Case study: a nanobody against a LysR family transcriptional regulator

The target was a LysR family transcriptional regulator from Pseudomonadota, and the stretch used here may be only one domain of it. Regulators of this family are bacterial proteins that bind DNA and control the expression of genes.

Target sequence: MFDPRLLRAFVTIFESGSFTAAADKLHLTQSTISQQLARLEESVGHSLIDRTARPLQLTASGEYLIGYAQRILTLQQEAEAVLKDPAGSIPIP

The binder was a nanobody, a single antibody domain that recognizes its target mainly through three loops, CDR1, CDR2 and CDR3. Residues in both proteins are numbered sequentially along the chains shown.

Starting nanobody sequence: QVQLVESGGGLVQAGGSLRLSCAASERTLRYFNIGWFRQAPGKEREFVAAIRAFDDSTDYADSVKGRFTISRDNNKNTISLQMNSLKPEDTAVYYCAAGAYVNRNLKTLEYLHWGQGTQVTVSS

Predicted starting complex, target first:
């Protein structure tokens, strides 16, 4: 359900305030980031961003999901950093 | 579009206190890490303090630790910077900034939205 790339598109659109700014930040085209958001919305079964609102607004489902999405991405980043640990050692008995 | 507005700056004598506030008119700040930065004339903008979304954990520049306190009031959708024991070297334009949540170092985090700044002047 929650592909990290799709969650990152959603979070970046929200935090940046526009599709264009989010696309620039992620080094994607606006078409690509819009498609990623649409895939996430299809996967969760709800619209997450109200594109007709100015400024862009979260839908009710988007409000529910945004905090979870932010924290999931943070945990992923933390887990990846641990696996990249410069010490590199997993204790061996 | 996130638009941030700082307030509370002014002129104060050394040893005095000021409280800065940061608000957004059309968007909640609860989902953002919020930082305060400052820039004195002819110097680079520098990190002052930041507060994380959700758990409200904080980070401070060494030069202000113990004197400044950042806090979040989600009921009023504001972030405040209480500045005590002010020194002339604290004189600067202070900026509020909203950054991406993803759990990175608050000092090096990319801040996406910036306020226009508020002047703080500390006289000897």
């Amino acid at each position: 359900m929650f592909d990290p790339r799709l969650l990152r598109a959603f979070v970046t659109i929200f935090e940046s305030g526009s599709f264009t700014a989010a696309a620039d930040k992620l080094h994607l085209t606006q078409s690509t980031i819009s498609q990623q958001l649409a895939r996430l919305e299809e996967s969760v079964g709800h619209s997450l961003i109200d594109r007709t609102a100015r400024p862009l607004q979260l839908t009710a489902s988007g409000e529910y999901l945004i905090g979870y999405a932010q924290r999931i991405l943070t945990l992923q980043q933390e887990a990846e950093a641990v696996l990249k640990d410069p010490a590199g050692s997993i204790p061996i008995p | 579009q996130v638009q941030l507005v700082e307030s509370g700056g002014g002129l104060v004598q050394a040893g005095g206190s000021l409280r800065l506030s940061c608000a957004a008119s059309e968007r909640t700040l609860r989902y953002f890490n919020i930082g305060w930065f400052r820039q004195a004339p002819g110097k680079e903008r520098e990190f002052v303090a930041a507060i994380r979304a959700f758990d409200d954990s904080t980070d401070y520049a060494d030069s202000v630790k113990g004197r400044f306190t950042i806090s979040r009031d989600n009921n009023k959708n504001t972030i405040s910077l209480q500045m005590n024991s002010l020194k002339p070297e604290d004189t600067a334009v202070y900026y509020c900034a909203a950054g991406a949540y993803v759990n990175r170092n608050l000092k090096t985090l990319e801040y996406l939205h910036w306020g226009q700044g508020t002047q703080v002047t500390v006289s000897s």

The structures and the binding outcomes described here all came from a structure prediction model; none was measured in a laboratory.

The site lay mostly on helices of the target. One part held Phe14, Glu15 and Ser16, with Val11 and Lys25 nearby. Another ran from Ile66 and Gly67 through Gln70, Arg71, Leu73 and Thr74 to Gln77 and Glu78. Pro55 and Leu56, in a loop, sat at the edge. The surface was therefore mixed, with greasy patches set among charged and polar side chains.

In the starting model, three CDR1 residues of the binder gathered around the target's Phe14. The Arg27 side chain hydrogen-bonded to the backbone of Phe14 and Leu56, Tyr31 packed on Phe14 and Ile66 and hydrogen-bonded to Glu63, and Phe32 packed on Phe14 and Glu15. From CDR2, Phe54 rested on Gly67. From CDR3, Tyr101 covered Gln70 and Arg71 while its backbone hydrogen-bonded to Glu15, Glu110 formed a salt bridge with Lys25, and Leu112 and His113 met Glu15. Each variant below was built on the running best, which was replaced only when a variant ranked above it.

The first variant carried a single mutation in CDR3, Tyr101 to Pro, and it was predicted to lose affinity for the target. In the starting design, Tyr101 packed on the target's Gln70 and Arg71, and its backbone hydrogen-bonded to Glu15. The model found no placement it trusted for the proline version, so no new contacts can be described. A likely reason is the loss of the broad aromatic ring, which the small proline cannot replace. The starting design remained the running best.

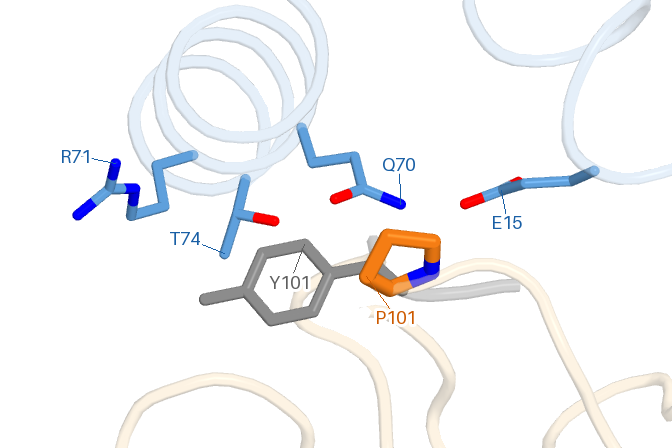
Close-up of Tyr101 to Pro, with the old side chain gray, the new one orange and the target's Glu15, Gln70, Arg71 and Thr74 blue; the variant is laid onto the earlier design's pose. In every panel, a dashed line is a polar contact in that particular model; the discussion ignores those that don't recur across predictions.

The next variant combined Phe32 to Val in CDR1 with Val102 to Gln and Arg104 to Asn in CDR3. Basically, this set pushed predicted binding downward. Phe32 had packed on the target's Phe14 and Glu15. Val102 had only grazed Arg8, Leu73, Thr74 and Gln77, and Arg104 had come lightly near Gln77. The variant's own pose was too uncertain to read. Valine offers less surface than phenylalanine and no ring, which may have weakened the hold on Phe14, but the three mutations cannot be separated. The starting design was kept.

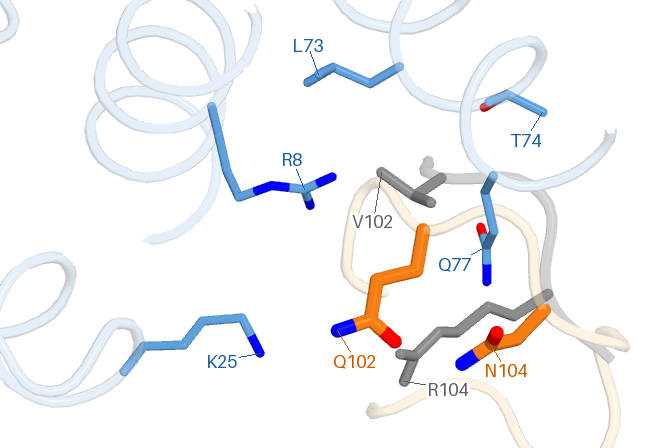
Close-up of Val102 to Gln and Arg104 to Asn, laid onto the earlier design's pose, with the target's Arg8, Lys25, Leu73, Thr74 and Gln77.

Tyr31 to Asp in CDR1 was then evaluated together with Val102 to Leu and Asn103 to Leu in CDR3. This binder was predicted to bind more weakly than the running best. Tyr31 had been a busy residue, packing on the target's Phe14 and Ile66, hydrogen-bonding to Glu63 and reaching Gln70 through its backbone. Val102 and Asn103 had made only light contact, the latter with Gln77. No dependable pose emerged. Aspartate lacks the ring and brings a negative charge toward the negative Glu63, a plausible source of trouble, although the two leucines were changed at the same time. The starting design stayed in place.

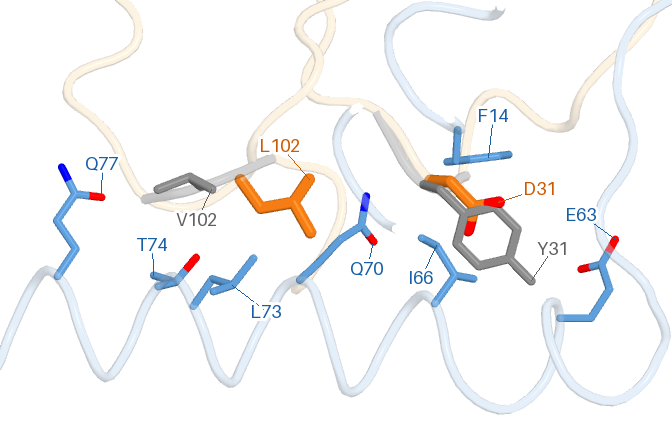
Close-up of Tyr31 to Asp and Val102 to Leu, laid onto the earlier design's pose, with the target's Phe14, Glu63, Ile66, Gln70, Leu73, Thr74 and Gln77.

Position 101 came up again, alone, as Tyr101 to Asn. Scoring against the target placed this variant below the running best, again as a prediction. The contacts at stake were the packing on the target's Gln70 and Arg71 and the backbone hydrogen bond to Glu15. The model did not settle on a credible arrangement for the asparagine version. Asparagine is smaller and more polar than tyrosine and has no ring, so reduced packing is the simplest inference. The starting design was still the one to build on.

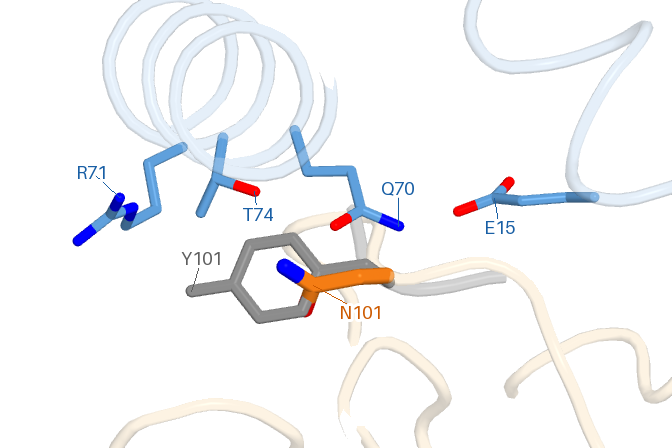
Close-up of Tyr101 to Asn, laid onto the earlier design's pose, with the target's Glu15, Gln70, Arg71 and Thr74.

One residue earlier in CDR3, Ala100 was changed to Ser. When this mutation was modeled, the complex with the target was predicted to be stabilized. Ala100 had sat beside the target's Glu15 with little contact. Ser100 hydrogen-bonded to Glu15, while the salt bridge between the binder's Glu110 and the target's Lys25 disappeared. The inference is that a small hydroxyl suits a place next to a charged, hydrogen-bonding glutamate, where alanine's methyl group had nothing polar to offer. Because this was a single mutation, the gain belongs to it. The design with Ser100 became the running best.

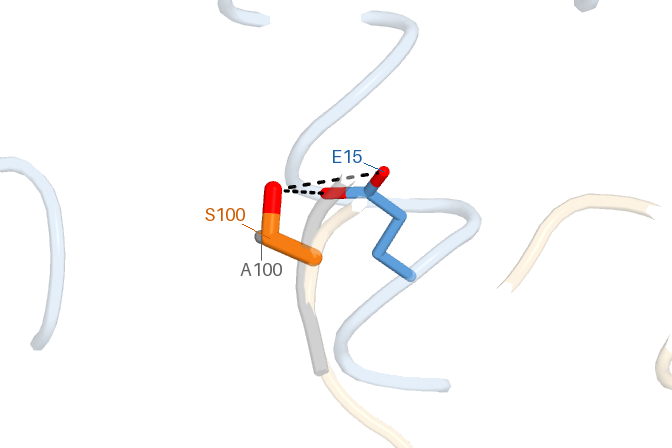
Close-up of Ala100 to Ser, with the target's Glu15.

On that background came Glu26 to Tyr and Arg27 to Phe in CDR1, with Tyr101 to Thr in CDR3. By the model's reckoning, the variant was a weaker binder than the running best. Tyr26 packed on the target's Pro55, where Glu26 had made only slight contact. Phe27 found no steady partner, whereas the Arg27 side chain had hydrogen-bonded to the backbone of Phe14 and packed on its ring. Thr101 kept the backbone hydrogen bond to Glu15, added another to Thr74 and bonded to Glu15 through its side chain, but it packed only on Gln70 and no longer on Arg71 or Thr74. Elsewhere, salt bridges appeared from the binder's Arg104 to Glu78 and from Glu110 to Lys25. These extra polar contacts evidently did not compensate, perhaps because packing surface was lost, though no single mutation can be blamed. The Ser100 design was retained.

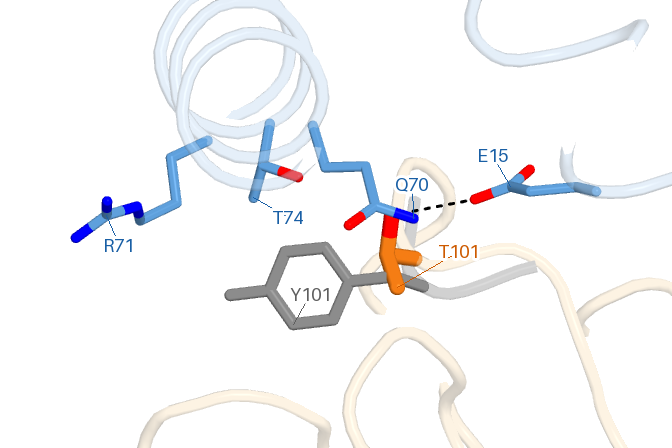
Close-up of Tyr101 to Thr, with the target's Glu15, Gln70, Arg71 and Thr74.

Tyr31 to Asp then returned as a lone mutation, and the variant was predicted to lose a great deal of affinity for the target. In the running best, Tyr31 packed on the target's Phe14 and Ile66, and its backbone hydrogen-bonded to Gln70. With aspartate, the model gave no pose worth interpreting. The inference drawn earlier applies here without other mutations to cloud it: a small, negatively charged side chain replaced an aromatic one on a greasy patch that has Glu63 close by. The running best was unchanged.

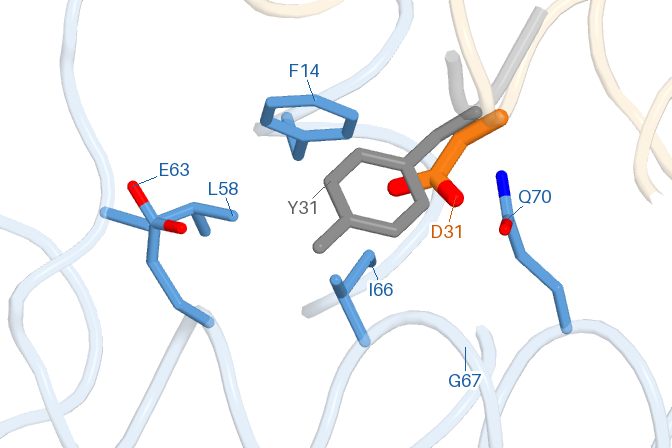
Close-up of Tyr31 to Asp, laid onto the earlier design's pose, with the target's Phe14, Leu58, Glu63, Ile66, Gly67 and Gln70.

Glu26 to Gln in CDR1 was next joined to Tyr101 to Leu and Val102 to Leu in CDR3. Basically, the trio pushed predicted binding upward. The backbone of Gln26 hydrogen-bonded to the target's Gln57. Leu101 kept the backbone hydrogen bond to Glu15 and packed on Ile66 and Gln70, giving up Arg71 and Thr74. Leu102 packed on Val11, Gln70 and Leu73, where Val102 had made only light contact. Around them, Tyr31 gained packing on Leu58 and Glu63 but lost its backbone hydrogen bond to Gln70, and Phe54 exchanged Arg71 for Ile66. Leucine's larger apolar side chain plausibly suits the greasy Val11 and Leu73, but the three mutations share the credit. This design, with Gln26, Ser100, Leu101 and Leu102, became the running best.

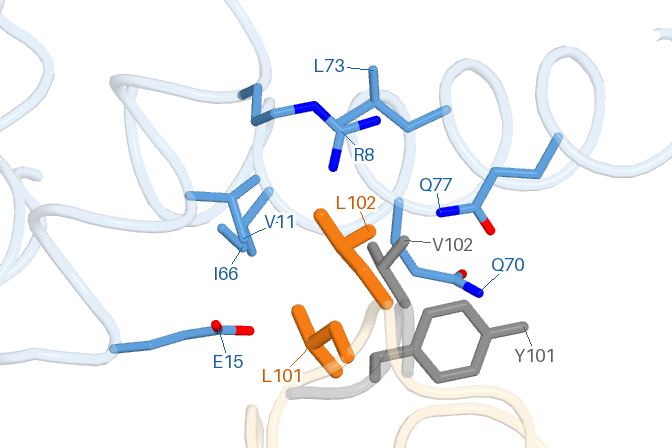
Close-up of Tyr101 to Leu and Val102 to Leu, with the target's Arg8, Val11, Glu15, Ile66, Gln70, Leu73 and Gln77.

Evaluated next was the combination of Phe32 to Tyr, Leu101 to Ala and Leu102 to Phe. This binder was predicted to bind more weakly than the running best. The Tyr32 side chain hydrogen-bonded to the backbone of the target's Glu15 and packed on that residue, but no longer on Phe14. Ala101 kept its backbone hydrogen bond to Glu15 and packed on Gln70 alone, having lost Ile66. Phe102 held Val11 and Leu73 and added Thr74 and Gln77. Tyr31 lost its packing on Leu58 and Glu63, and Phe54 lost Ile66. Alanine's small side chain may have left too little apolar surface at 101, but the contributions remain tangled. The running best was not replaced.

The next variant touched all three loops, with Arg27 to Lys, Phe54 to Ile and Leu112 to Gln. Scoring against the target placed it, by prediction, below the running best. Lys27 packed on the target's Phe14 and formed a salt bridge with Glu63, but the hydrogen bond from Arg27 to the Phe14 backbone was gone. Ile54 held nothing steadily, whereas Phe54 had packed on Ile66, Gly67 and Gln70. Gln112 only skimmed Glu15, Ser16 and Lys25, and the whole binder shifted. The new salt bridge did not make up for the rest, possibly because isoleucine lacks the flat ring of phenylalanine. The running best was carried on.

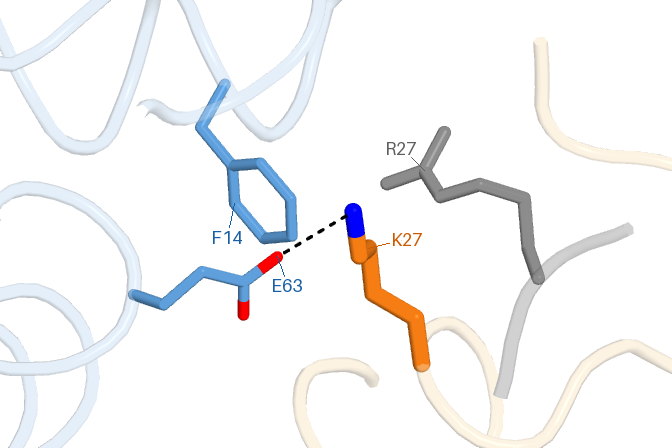
Close-up of Arg27 to Lys, with the old binder laid onto the new pose and the target's Phe14 and Glu63 drawn.

Arg27 to Ser, Phe54 to Gly and Arg104 to Lys followed. When this set was modeled, the complex with the target was predicted to be destabilized. Ser27 was left with a slight touch on the target's Phe14, losing both the hydrogen bond to its backbone and the packing on Pro55. Gly54 made no steady contact. Lys104 packed on Gln77 as well as Glu78, so that position lost nothing visible. Glycine has no side chain with which to cover Ile66, Gly67 and Gln70, and serine is much shorter than arginine; either loss could have contributed. The running best stood.

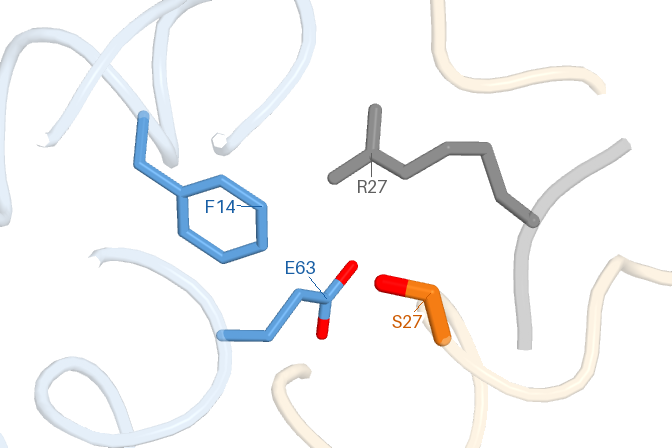
Close-up of Arg27 to Ser, with the old binder laid onto the new pose and the target's Phe14 and Glu63 drawn.

Next came Phe54 to Val, Arg104 to Pro and Leu112 to Phe. By the model's reckoning, this variant was a weaker binder than the running best. Neither Val54 nor Pro104 kept a steady contact, so the packing of Phe54 on the target's Ile66, Gly67 and Gln70 and that of Arg104 on Glu78 were both lost. Phe112 packed on Glu15, Ser16 and Lys25, slightly more than leucine had. The pose moved, and Arg27 traded its hydrogen bond to the Phe14 backbone for a salt bridge with Glu63. Valine, small and without a ring, probably could not span the surface that Phe54 had covered. The running best was left as it was.

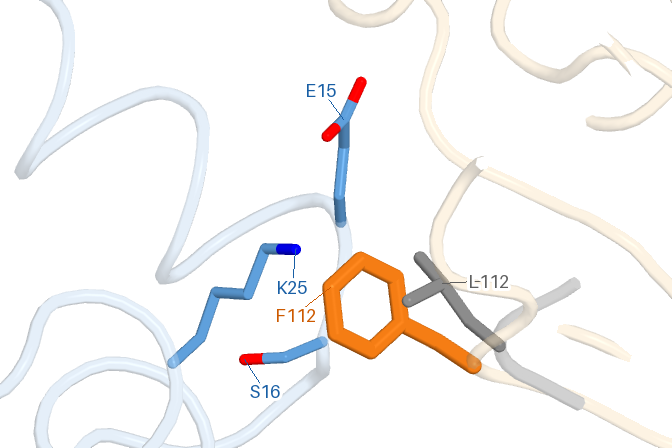
Close-up of Leu112 to Phe, with the target's Glu15, Ser16 and Lys25.

The variant with Phe32 to Leu, Phe54 to Tyr and Leu102 to Asp was predicted to lose affinity for the target by a wide margin. In the running best, Phe32 packed on the target's Phe14 and Glu15, Phe54 on Ile66, Gly67 and Gln70, and Leu102 on Val11, Gln70 and Leu73. The model offered no reliable pose for the replacements. A charged aspartate is a poor match for the greasy Val11 and Leu73, which may account for part of the large drop, but the other two changes cannot be excluded. The running best held its place.

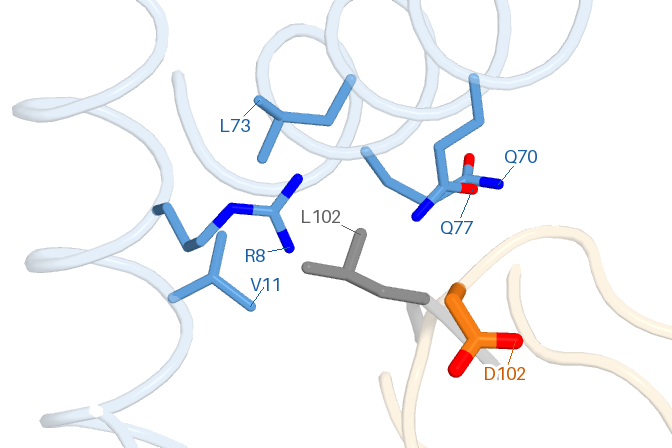
Close-up of Leu102 to Asp, laid onto the earlier design's pose, with the target's Arg8, Val11, Gln70, Leu73 and Gln77.

Tyr31 to Gly, Leu101 to Arg and Leu112 to Met were then combined. Basically, they pushed predicted binding sharply downward. Tyr31 had packed on the target's Phe14, Leu58, Glu63 and Ile66, Leu101 on Ile66 and Gln70, and Leu112 on Glu15 and Lys25. What the new residues did is unknown, since the model reached no firm pose. Glycine removes the whole side chain at 31, and arginine brings a positive charge to a position near the target's Arg71; both are reasonable suspects, and neither was isolated. The running best did not change.

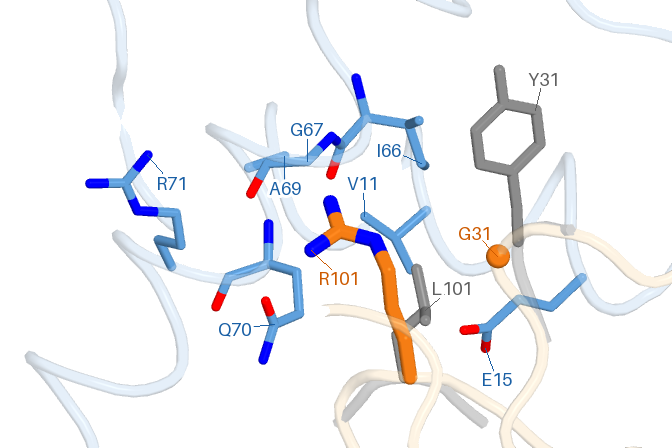
Close-up of Tyr31 to Gly and Leu101 to Arg, laid onto the earlier design's pose, with the target's Val11, Glu15, Ile66, Gly67, Ala69, Gln70 and Arg71.

Phe32 to Met, Ser100 to Val and His113 to Arg were evaluated together. This binder was predicted to bind far more weakly than the running best. Met32 kept the target's Phe14 but not Glu15. Val100 packed on Val11, Glu15 and Gln70 and hydrogen-bonded to Glu15 through its backbone, in place of the bond made by Ser100. The Arg113 side chain hydrogen-bonded to the backbone of Glu15 and Ser16. The pose shifted, costing Arg27 its hold on the Phe14 backbone and on Pro55, and Leu101 its packing on Gln70. With contacts both gained and lost, the list does not explain so large a fall. The running best was kept.

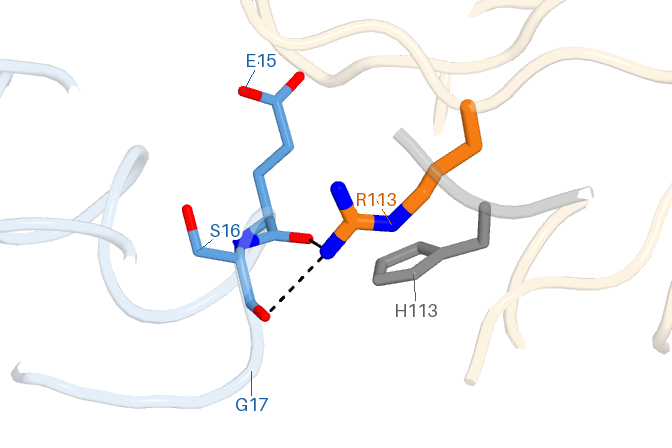
Close-up of His113 to Arg, with the target's Glu15, Ser16 and Gly17.

A CDR3 set followed, with Ser100 to Gly, Arg104 to Glu and Leu112 to Phe. Scoring against the target placed it, by prediction, far below the running best. Gly100 made only slight contact with the target's Glu15, without the hydrogen bond of Ser100. Glu104 lay close to Glu78, on which Arg104 had packed. Phe112 kept Glu15 but lost Lys25. New salt bridges, from Arg27 to Glu63 and from Glu110 to Lys25, did not rescue the design. Two negative charges side by side at 104 and Glu78 would be expected to repel, which is one likely contributor among three mutations. The running best remained.

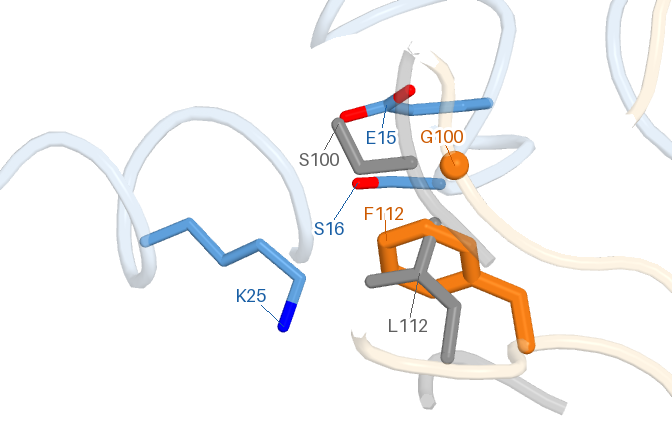
Close-up of Ser100 to Gly and Leu112 to Phe, with the target's Glu15, Ser16 and Lys25.

Gln26 to Ser, Leu102 to Tyr and Leu112 to Lys made up the next variant. When it was modeled, the complex with the target was predicted to be strongly destabilized. The running best had a backbone hydrogen bond from Gln26 to the target's Gln57, Leu102 packed on Val11, Gln70 and Leu73, and Leu112 packed on Glu15 and Lys25. No trustworthy pose replaced these. Lysine at 112 puts a positive charge near the positive Lys25, which may have hurt, but the effects of the three mutations cannot be told apart. The running best was unaltered.

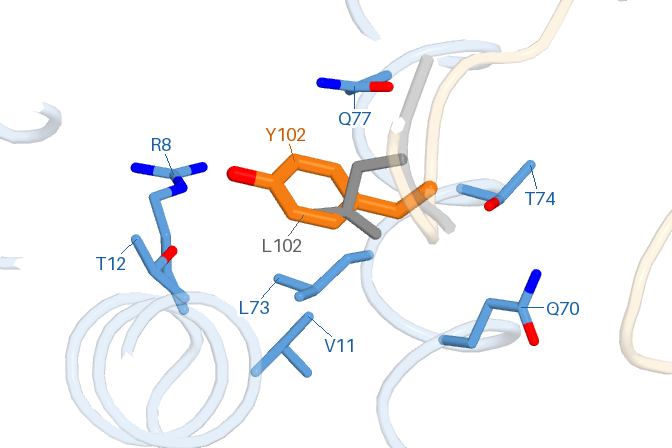
Close-up of Leu102 to Tyr, with the target's Arg8, Val11, Thr12, Gln70, Leu73, Thr74 and Gln77.

Gln26 to Glu and Tyr31 to His in CDR1 were joined by Leu101 to Tyr in CDR3. By the model's reckoning, the variant was a stronger binder than the running best. Glu26 had no steady contact, so the bond to the target's Gln57 was lost. His31 packed on Phe14 and Gln70 and hydrogen-bonded to Gln70 through both backbone and side chain, while giving up Leu58, Glu63 and Ile66. Tyr101 kept the backbone hydrogen bond to Glu15 and packed on Gln70, Arg71 and Thr74. Arg52 in CDR2 gained a salt bridge with Glu78, and Phe54 moved from Ile66 and Gly67 to Arg71 and Thr74. Histidine is both aromatic and polar, which plausibly suits a spot between Phe14 and Gln70, but the gain belongs to the set. This design, with Glu26, His31 and Tyr101 alongside Ser100 and Leu102, became the running best.

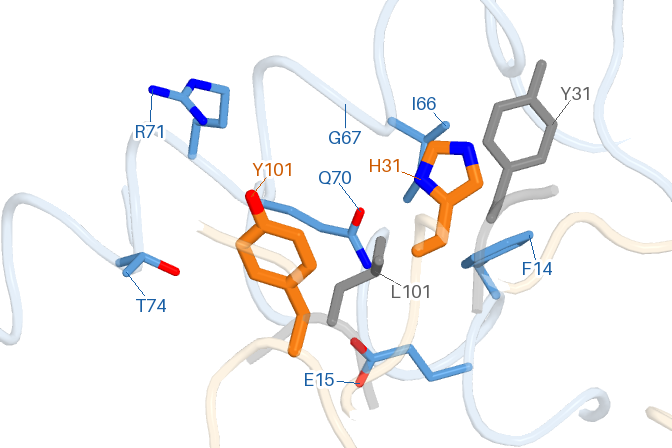
Close-up of Tyr31 to His and Leu101 to Tyr, with the target's Phe14, Glu15, Ile66, Gly67, Gln70, Arg71 and Thr74.

On this background Tyr101 was changed to Asp, alone, and the variant was predicted to lose much of its affinity for the target. Tyr101 had packed on the target's Gln70, Arg71 and Thr74, with its backbone hydrogen-bonded to Glu15. The model had no confidence in any pose for the aspartate version. Aspartate removes the ring and sets a negative charge near the negative Glu15, and either change could be costly. The running best was retained.

The overall best was therefore the design with His31, Ser100 and Leu102, which differs from the starting nanobody at those three positions only. It was predicted to bind far more strongly than the start.

Final nanobody sequence: QVQLVESGGGLVQAGGSLRLSCAASERTLRHFNIGWFRQAPGKEREFVAAIRAFDDSTDYADSVKGRFTISRDNNKNTISLQMNSLKPEDTAVYYCAAGSYLNRNLKTLEYLHWGQGTQVTVSS

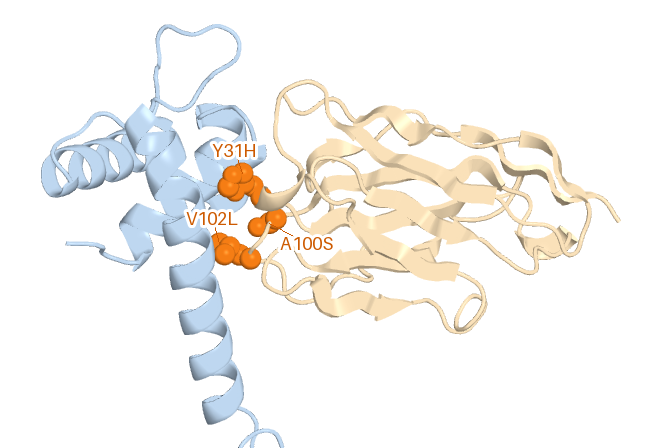
The whole final complex, with the target pale blue, the binder pale orange and the side chains that differ from the start shown as orange spheres.

In the final model, which the predictor held with confidence, the Arg27 side chain hydrogen-bonded to the backbone of the target's Phe14 and Leu56, and His31 and Phe32 packed on Phe14. Arg52 paired with Glu78, and Phe54 covered Arg71, Thr74 and Leu75. Ser100 hydrogen-bonded to Glu15, Tyr101 lay over Gln70, Arg71 and Thr74, and Leu102 packed on Val11 and Leu73. Leu112 and His113 completed the contact with Glu15.

What this target wants from a binder, as far as the predictions go, is an aromatic and apolar surface with a few well-placed polar groups. The clearest evidence concerns three positions. At 101, the predictions favor a large side chain that packs along Gln70: tyrosine served best, leucine was tolerated in an improved design, and proline, asparagine and aspartate each ranked worse as single mutations. At 31, they favor an aromatic residue facing Phe14 and Gln70. Tyrosine and histidine both appeared in good designs, while aspartate alone was strongly disfavored. At 100, serine beside Glu15 was favored over alanine in a direct comparison.

Other lessons are less certain, because the mutations came in groups. Leucine at 102, against Val11 and Leu73, was part of an improved design, and variants with phenylalanine, tyrosine or aspartate in its place all ranked lower. Every variant that replaced Phe32, Phe54, Leu112 or Arg27 also ranked lower, so the predictions favor leaving these alone, without proving that each is essential. Position 26 seems more forgiving, since glutamate and glutamine both occurred in running bests.

The main thing to avoid is negative charge facing the target's own acids, Glu15, Glu63 and Glu78, along with small or flexible residues where a ring should lie. New salt bridges were no guarantee of improvement: several weaker variants gained one while losing packing elsewhere. The predictions favor securing the packing around Phe14, Gln70 and Leu73 first, then adding polar contacts such as the one from Ser100 to Glu15.